# A nanobody against a PTS EIIB domain

The target is the PTS EIIB type-3 domain-containing protein of Facklamia hominis. Its site spans a helical stretch from Val41 to Leu48, another from Tyr64 to Leu73, and nearby loops bearing Gly11 to Ser15, Gln61 and Val62.

Target sequence: MAKKTIMLACGTGMSTSMLYSKIHKIVENEHLDLEVIACSVAEARQLLEEKTVDVLLLGPQVAYLAKKIQEKLADKNTIVAAINRDDYGLANGRKILEQAQALLSE

Starting nanobody: QVQLQESGGGLVQAGGSLRLSCAASGSISSLDALGWYRQAPGKQRELVAVIHDGRLIYADSVKGRFTISRDNAKNTVYLQMDSLRPEDTAVYYCNAILLDDTIEEYWGQGTQVTVSS

The two are predicted to dock like this:
Amino acid sequence: MAKKTIMLACGTGMSTSMLYSKIHKIVENEHLDLEVIACSVAEARQLLEEKTVDVLLLGPQVAYLAKKIQEKLADKNTIVAAINRDDYGLANGRKILEQAQALLSE
Amino acid sequence: QVQLQESGGGLVQAGGSLRLSCAASGSISSLDALGWYRQAPGKQRELVAVIHDGRLIYADSVKGRFTISRDNAKNTVYLQMDSLRPEDTAVYYCNAILLDDTIEEYWGQGTQVTVSS
Repeated sequence: MAKKTIMLACGTGMSTSMLYSKIHKIVENEHLDLEVIACSVAEARQLLEEKTVDVLLLGPQVAYLAKKIQEKLADKNTIVAAINRDDYGLANGRKILEQAQALLSE
Repeated sequence: QVQLQESGGGLVQAGGSLRLSCAASGSISSLDALGWYRQAPGKQRELVAVIHDGRLIYADSVKGRFTISRDNAKNTVYLQMDSLRPEDTAVYYCNAILLDDTIEEYWGQGTQVTVSS
């Protein structure tokens, strides 16, 4: 199976670096065959043209755009979903990774 | 290109009101999202209110106190802030998003709102 890619787009004016770092550590420590990318929503569109992304998780500040973004990605096999608000607020990297892995299994 | 300019910020007593305006250099009727974010010192920027797909979406902390609206003829979006609290103190940013062949995002420079107790 090709390596799966999870993209986090946490929205405008918010750094995703802490959340990325937590999830990246879990991927490394557990030797998961996953790639994790963190970016702003504006950067996500350009990156999606350059590489295959299997799951795009949106931070709660931009979660309202999920349906429209999914429509714009209709010609790609990218699943778009909003990060659980409580998990995002606690920076719960484990739960957010589990959310993404569940979407990948669908 | 869309340019956004906020105005209407200032100092106000708790319980008071302010109305923020955001003038756009292009038509706001074509934008997929138009709204307001805020950033308090030492905190992450957070959604306050947004107009998307004809719907008004508010952060829980401002529901019932803030009202977002727009005037397409004036290319302006407004945030009416009532029953202000000291925790509403922040720089308020106008934000616009266009979801066409790309994702285009526009920000204003911000306007300070300070609510004294």

Both chains are numbered sequentially, without an antibody numbering scheme. All structures and binding effects here, however plausible, are computed rather than measured. Each trial makes substitutions in the parent, the best nanobody so far. The starting design cannot be placed reliably on the target.

## The CDR loops and the helical face

Trial 1, A33V+V50M+I103Q, ranks worse than the start. It enlarges side chains in CDR1 and CDR2 and makes a CDR3 position polar. Neither design settles into a dependable pose, so contacts cannot explain the difference.

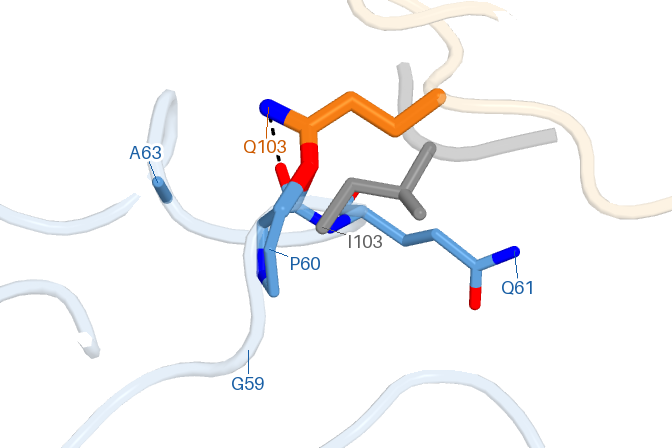
I103Q near target Pro60 and Gln61, with the old binder laid onto the new pose; the old side chain is gray, the new one orange and the target blue. The close-ups each come from a single predicted structure, whose polar contacts are dashed; only those that persist from model to model count as bonds in the text.

Trial 2 makes E104A in CDR3, and predicted binding is improved. A credible pose emerges, with binder Ala104 just grazing target Arg45. So faint a contact explains little, and removing the glutamate may matter more than adding alanine. This design becomes the parent.

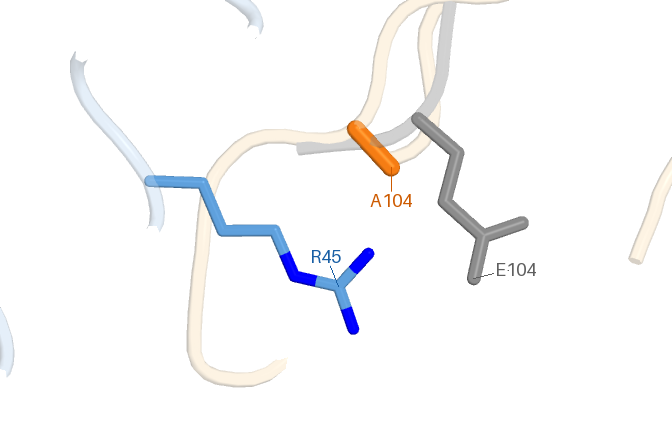
E104A beside target Arg45.

In trial 3, A33M+V50F ranks far worse. The parent's Ala33 and Val50 both rest against target Tyr64, whereas the variant has no reliable placement. Larger side chains may crowd the tyrosine ring.

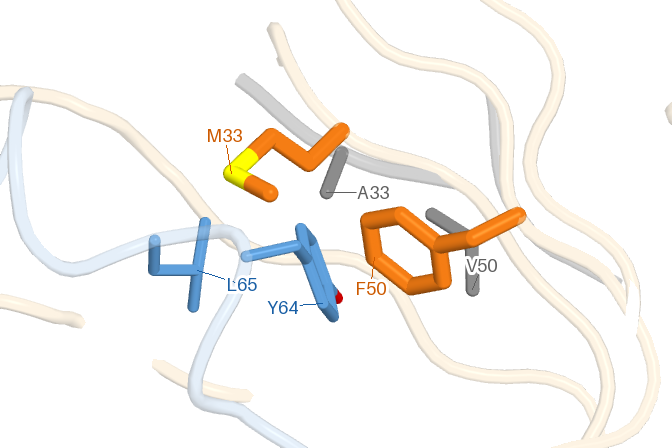
A33M+V50F near target Tyr64 and Leu65, laid onto the parent's pose.

Trial 4 rebuilds CDR2 with V50M+H52L+I57M, and predicted affinity is much lower. All the replaced residues touch target Tyr64, and the pose becomes uncertain. The replacements are nonpolar, which suggests that hydrophobicity alone does not satisfy this ring.

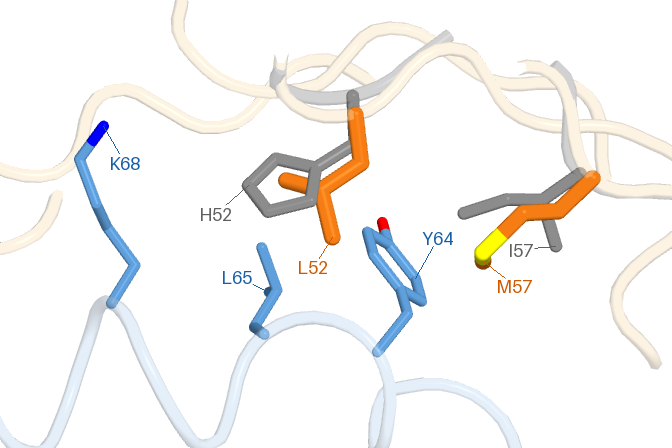
H52L and I57M near target Tyr64, Leu65 and Lys68, laid onto the parent's pose.

## CDR3 and the surface around target Arg45

Trial 5, I57L+I103W, ranks far better and becomes the parent. Binder Leu57 meets target Tyr64 as isoleucine did. Binder Ile103 reaches only target Val41 and Ile69, but tryptophan adds Ala44, Arg45, Leu48 and Leu73. Its broad indole ring, spanning nonpolar surface on both helices, is the likely source of the gain, although neither substitution is tested alone.

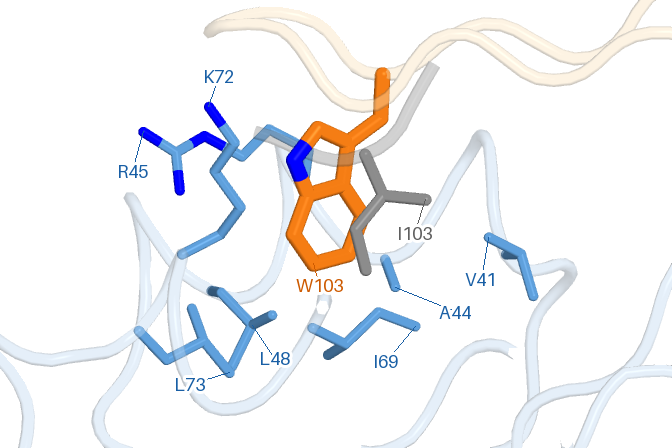
I103W among target Val41, Ala44, Arg45, Leu48, Ile69, Lys72 and Leu73.

In trial 6, N95E+W103D is predicted to impair binding severely. The parent's Asn95 only brushes target Tyr64, while its Trp103 covers the patch between the helices. The pose is no longer dependable, plausibly because a small, charged aspartate cannot cover that patch and is costly to bury.

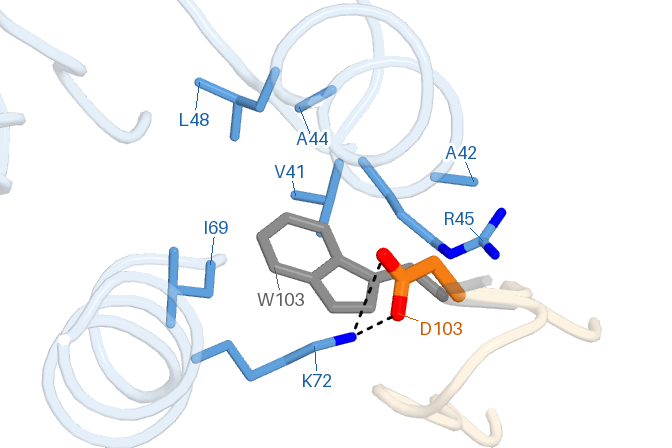
W103D with target Val41, Arg45, Leu48 and Ile69.

Trial 7 makes D101I, and predicted binding is essentially unchanged, so the parent stays. Binder residue 101 hydrogen-bonds to target Arg45 through its backbone, which isoleucine does equally well, so the acidic side chain appears dispensable. Elsewhere, binder Gln44 gains a hydrogen bond to target Gln61, and binder Trp103 loses touch with target Ala44.

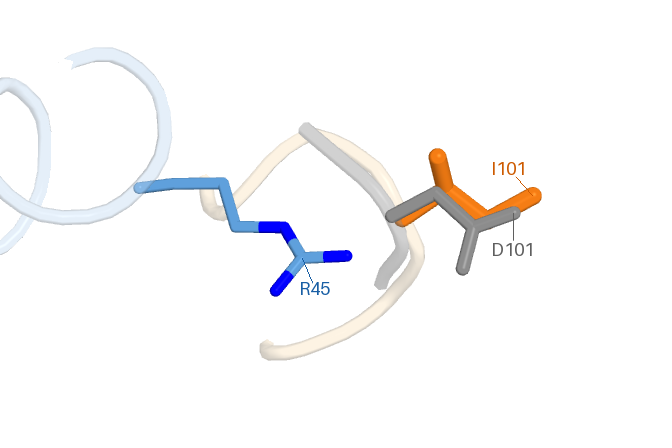
D101I beside target Arg45.

## The helix from target Tyr64 to Lys72

Trial 8, V50P+L99I+D101S, ranks far worse. Binder Pro50 still meets target Tyr64, and Ser101 keeps the backbone bond to target Arg45. Binder Ile99 adds contact with target Leu65 and Ile69, but the backbone bond to target Lys72 passes to binder Asp100, which also pairs with target Lys68.

Binder Ala33 leaves target Tyr64, Trp103 leaves target Leu73, and Gln44 loses its bond to target Tyr88. These shifts suggest a less favorable seating, with no single cause isolated.

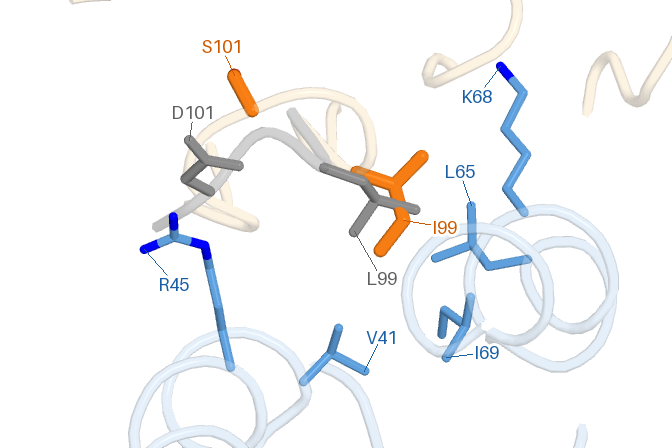
L99I and D101S with target Arg45, Leu65, Lys68 and Ile69.

With D32W+H52W+L99T, trial 9 has much lower predicted affinity and no trustworthy pose. All the replaced residues contact target Lys68 in the parent, Asp32 through a salt bridge. Lost charge pairing, added bulk and reduced nonpolar contact could each contribute.

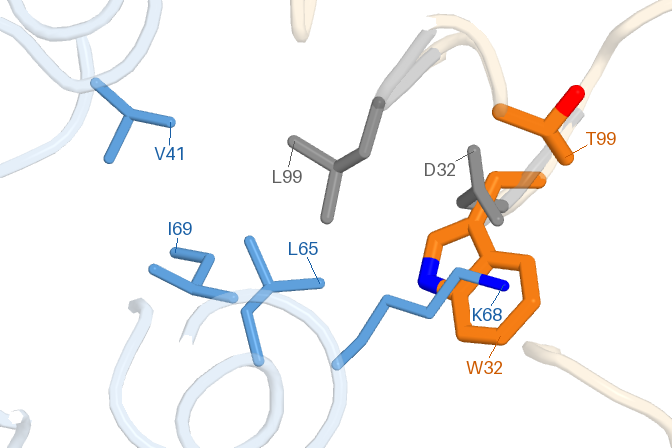
L99T and D32W near target Leu65, Lys68 and Ile69, laid onto the parent's pose.

Trial 10 introduces V50W+D101W, and predicted binding is sharply reduced. The variant cannot be placed with confidence. Since binder position 101 accepts isoleucine, suspicion falls more on the indole replacing valine beside target Tyr64.

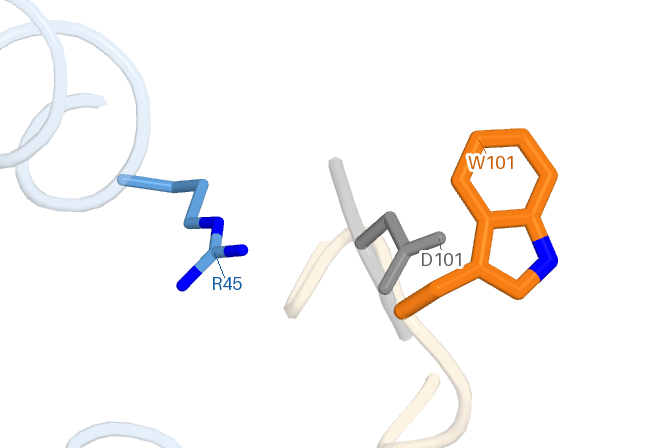
D101W beside target Arg45, laid onto the parent's pose.

Trial 11, L31F+I97F+A104Y, is predicted to improve binding and becomes the parent. Binder Ile97 touches only target Leu65, while phenylalanine also reaches the nonpolar Val41 and Val62. Binder positions 31 and 104 make no lasting contact before or after, so Phe97 is the likeliest contributor, though it is not isolated.

Hydrogen bonds also appear from binder Tyr37 to target Tyr64 and from binder His52 to that tyrosine's backbone, and binder Trp107 now meets target Thr12.

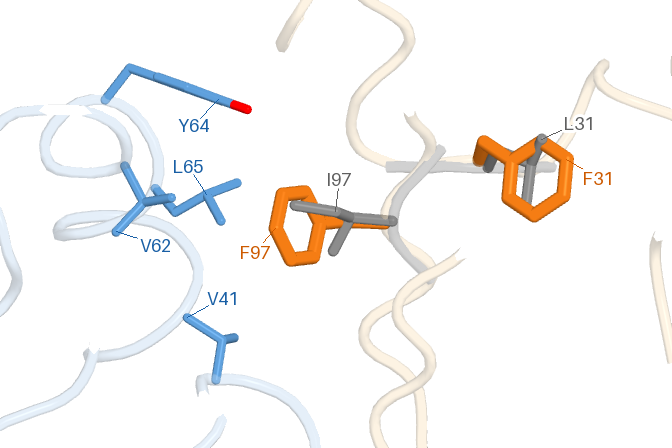
I97F and L31F, with target Val41, Val62, Tyr64 and Leu65.

In trial 12, H52I+N95W ranks far worse, and its pose is uncertain. Isoleucine cannot reproduce the hydrogen bond from binder His52 to the backbone of target Tyr64. Tryptophan may also be too large where binder Asn95 only skims that residue.

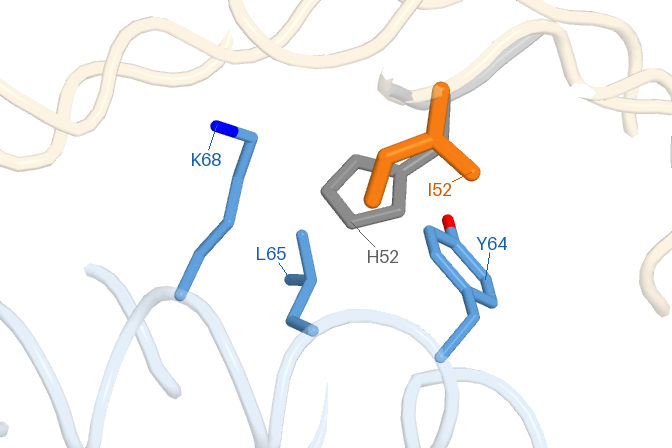
H52I near target Tyr64, Leu65 and Lys68.

Trial 13 pairs L99I+D101A, and predicted affinity is lower. Binder Ala101 retains the backbone bond to target Arg45. Binder Ile99 adds contact with target Leu65, but Asp100 again takes over the bond to target Lys72 and forms a salt bridge with Lys68. The recurrence suggests that β-branched isoleucine shifts the loop, and the new salt bridge evidently does not compensate.

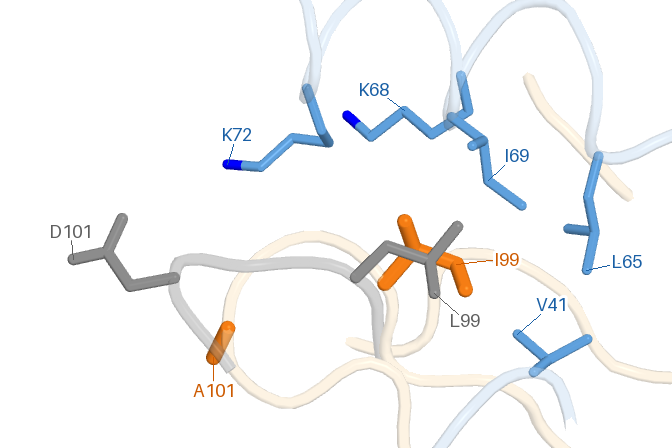
L99I+D101A with target Leu65, Lys68, Ile69 and Lys72.

Trial 14, L57M+D100N, ranks about level with the parent, which is retained. Methionine lies against target Tyr64 as leucine does, and asparagine grazes target Lys72 as aspartate does. Both binder positions seem to tolerate conservative changes, making I57M a less likely cause of the loss in trial 4.

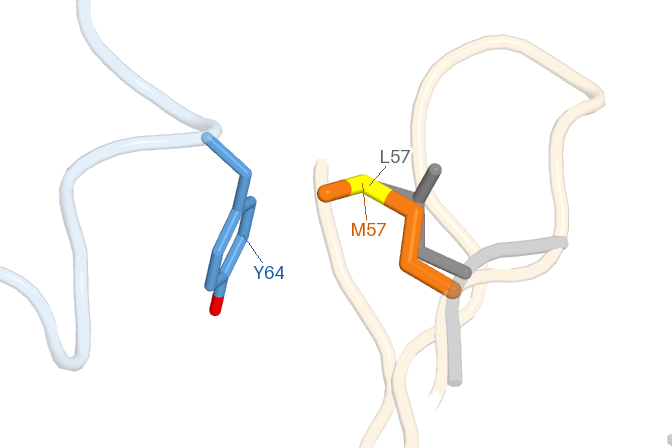
L57M beside target Tyr64.

## The helical face and the loop at target Thr12

In trial 15, L99F+E105D greatly reduces predicted binding. Binder Phe99 keeps the backbone bond to target Lys72 and adds contact with Val41, Leu65 and Ile69. The shorter Asp105 still hydrogen-bonds to target Thr12 but no longer lies against Gly11.

Binder His52 loses its hydrogen bond, Trp103 leaves target Ala44, and Trp107 leaves target Thr12. A local gain in contact thus appears to come at the expense of the wider fit, and either substitution could be responsible.

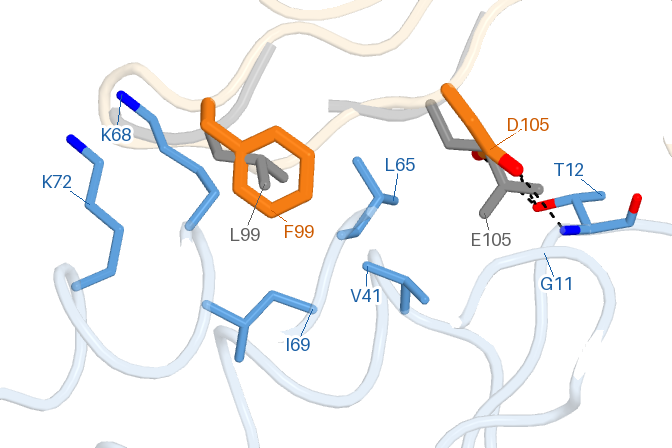
L99F+E105D with target Gly11, Thr12, Val41, Leu65, Lys68, Ile69 and Lys72.

Trial 16 makes V50Y alone and ranks far worse. Valine sits against target Tyr64, while tyrosine leaves no reliable pose. This isolates binder position 50 as sensitive. Every replacement tried there, including compact proline, belongs to a poorer design, so valine's shape may matter as well as its size.

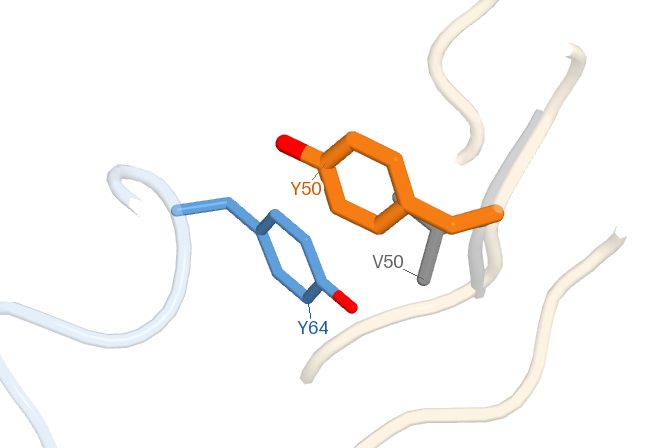
V50Y beside target Tyr64.

For V50Q+F97S+D100P, in trial 17, predicted affinity is far lower and the placement doubtful. Polar side chains replace binder Val50 and Phe97, both of which meet nonpolar target surface, and proline constrains CDR3 near target Lys72. Any of these could unsettle the interface.

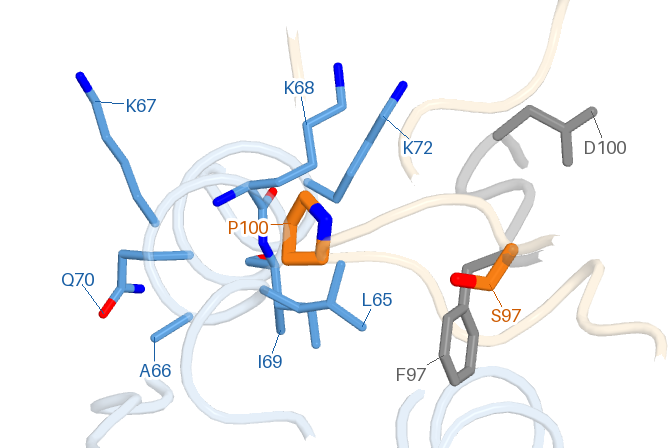
F97S and D100P near target Leu65, Lys68, Ile69 and Lys72, laid onto the parent's pose.

Trial 18, T102I+E105G, is predicted to impair binding heavily. Binder position 102 gives up only a glancing contact with target Arg45. Glycine, however, forfeits everything binder Glu105 offers: contact with target Gly11 and hydrogen bonds to the side chain and backbone of Thr12. That is probably the larger cost. Binder Tyr37 and Trp107 also lose contact with target Met14.

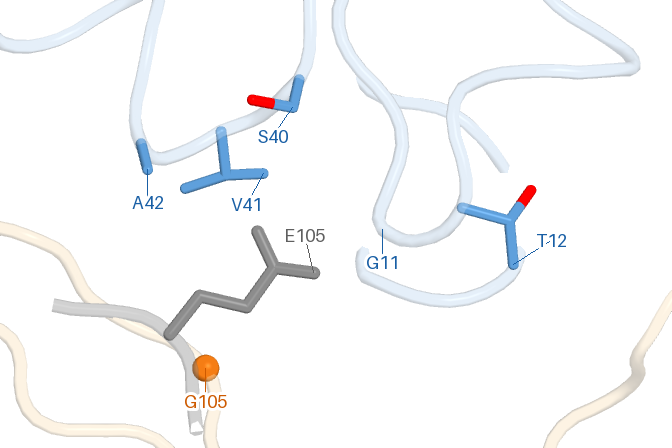
E105G near target Gly11 and Thr12.

Trial 19 makes E105Q alone, and predicted binding is greatly reduced. Glutamine hydrogen-bonds to the backbone of target Gly11 but abandons Thr12. Binder Tyr37 loses its contact with target Met14 and its bond to Tyr64, and binder Leu47 its backbone bond to target Gln61.

Glutamine nearly matches glutamate in size, so the carboxylate seems important, plausibly as an acceptor for the loop's hydroxyl and backbone NH groups. Trial 15 hints that reach matters too.

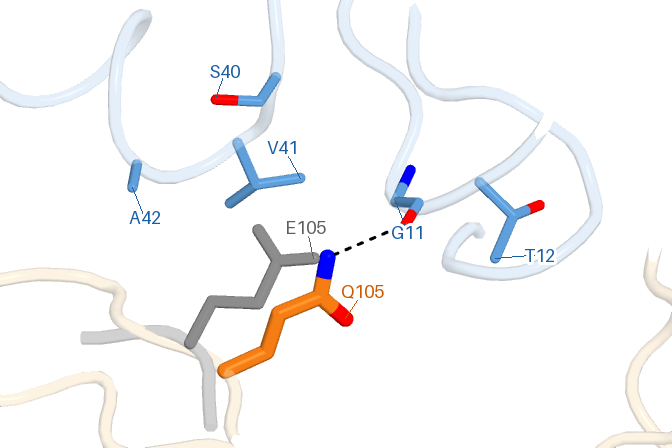
E105Q near target Gly11 and Thr12.

## The assembled interface

The best design overall comes from trial 11. It differs from the start by L31F+I57L+I97F+I103W+E104Y, ranks far better, and has a confidently modelled interface.

Final nanobody: QVQLQESGGGLVQAGGSLRLSCAASGSISSFDALGWYRQAPGKQRELVAVIHDGRLLYADSVKGRFTISRDNAKNTVYLQMDSLRPEDTAVYYCNAFLLDDTWYEYWGQGTQVTVSS

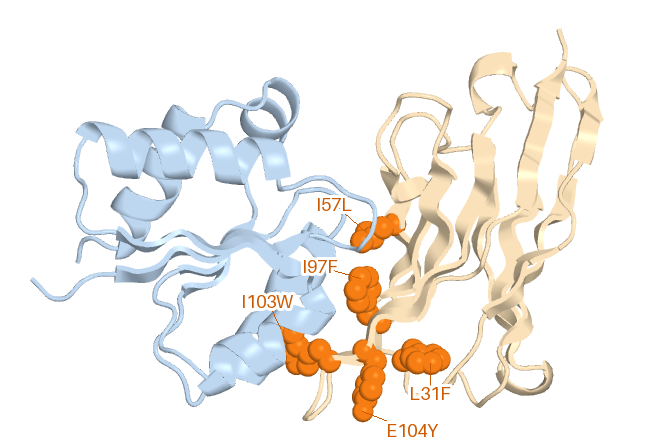
The final complex, with the target pale blue, the binder pale orange, and side chains that differ from the start as orange spheres.

The predictions favor aromatic side chains in CDR3 where the target offers broad nonpolar surface: binder Trp103 between the helices, and Phe97 against target Val41, Val62 and Leu65. They favor binder Glu105 for hydrogen bonding to target Thr12, and Leu99 beside target Lys68 and Lys72.

Around target Tyr64, they favor keeping binder Ala33 and Val50 small and nonpolar, with leucine or methionine at 57 and hydrogen bonds from Tyr37 and His52. Binder Asp32 pairs with target Lys68, while framework residues Tyr37, Gln44, Arg45, Leu47 and Trp107 engage the target's loops. Binder positions 100 and 101 allow some latitude.

The predictions argue against bulk or polarity at binder position 50, small or polar replacements at 97 and 103, glutamate at 104, and loss of the carboxylate at 105. Extra contacts that displace existing ones are not favored.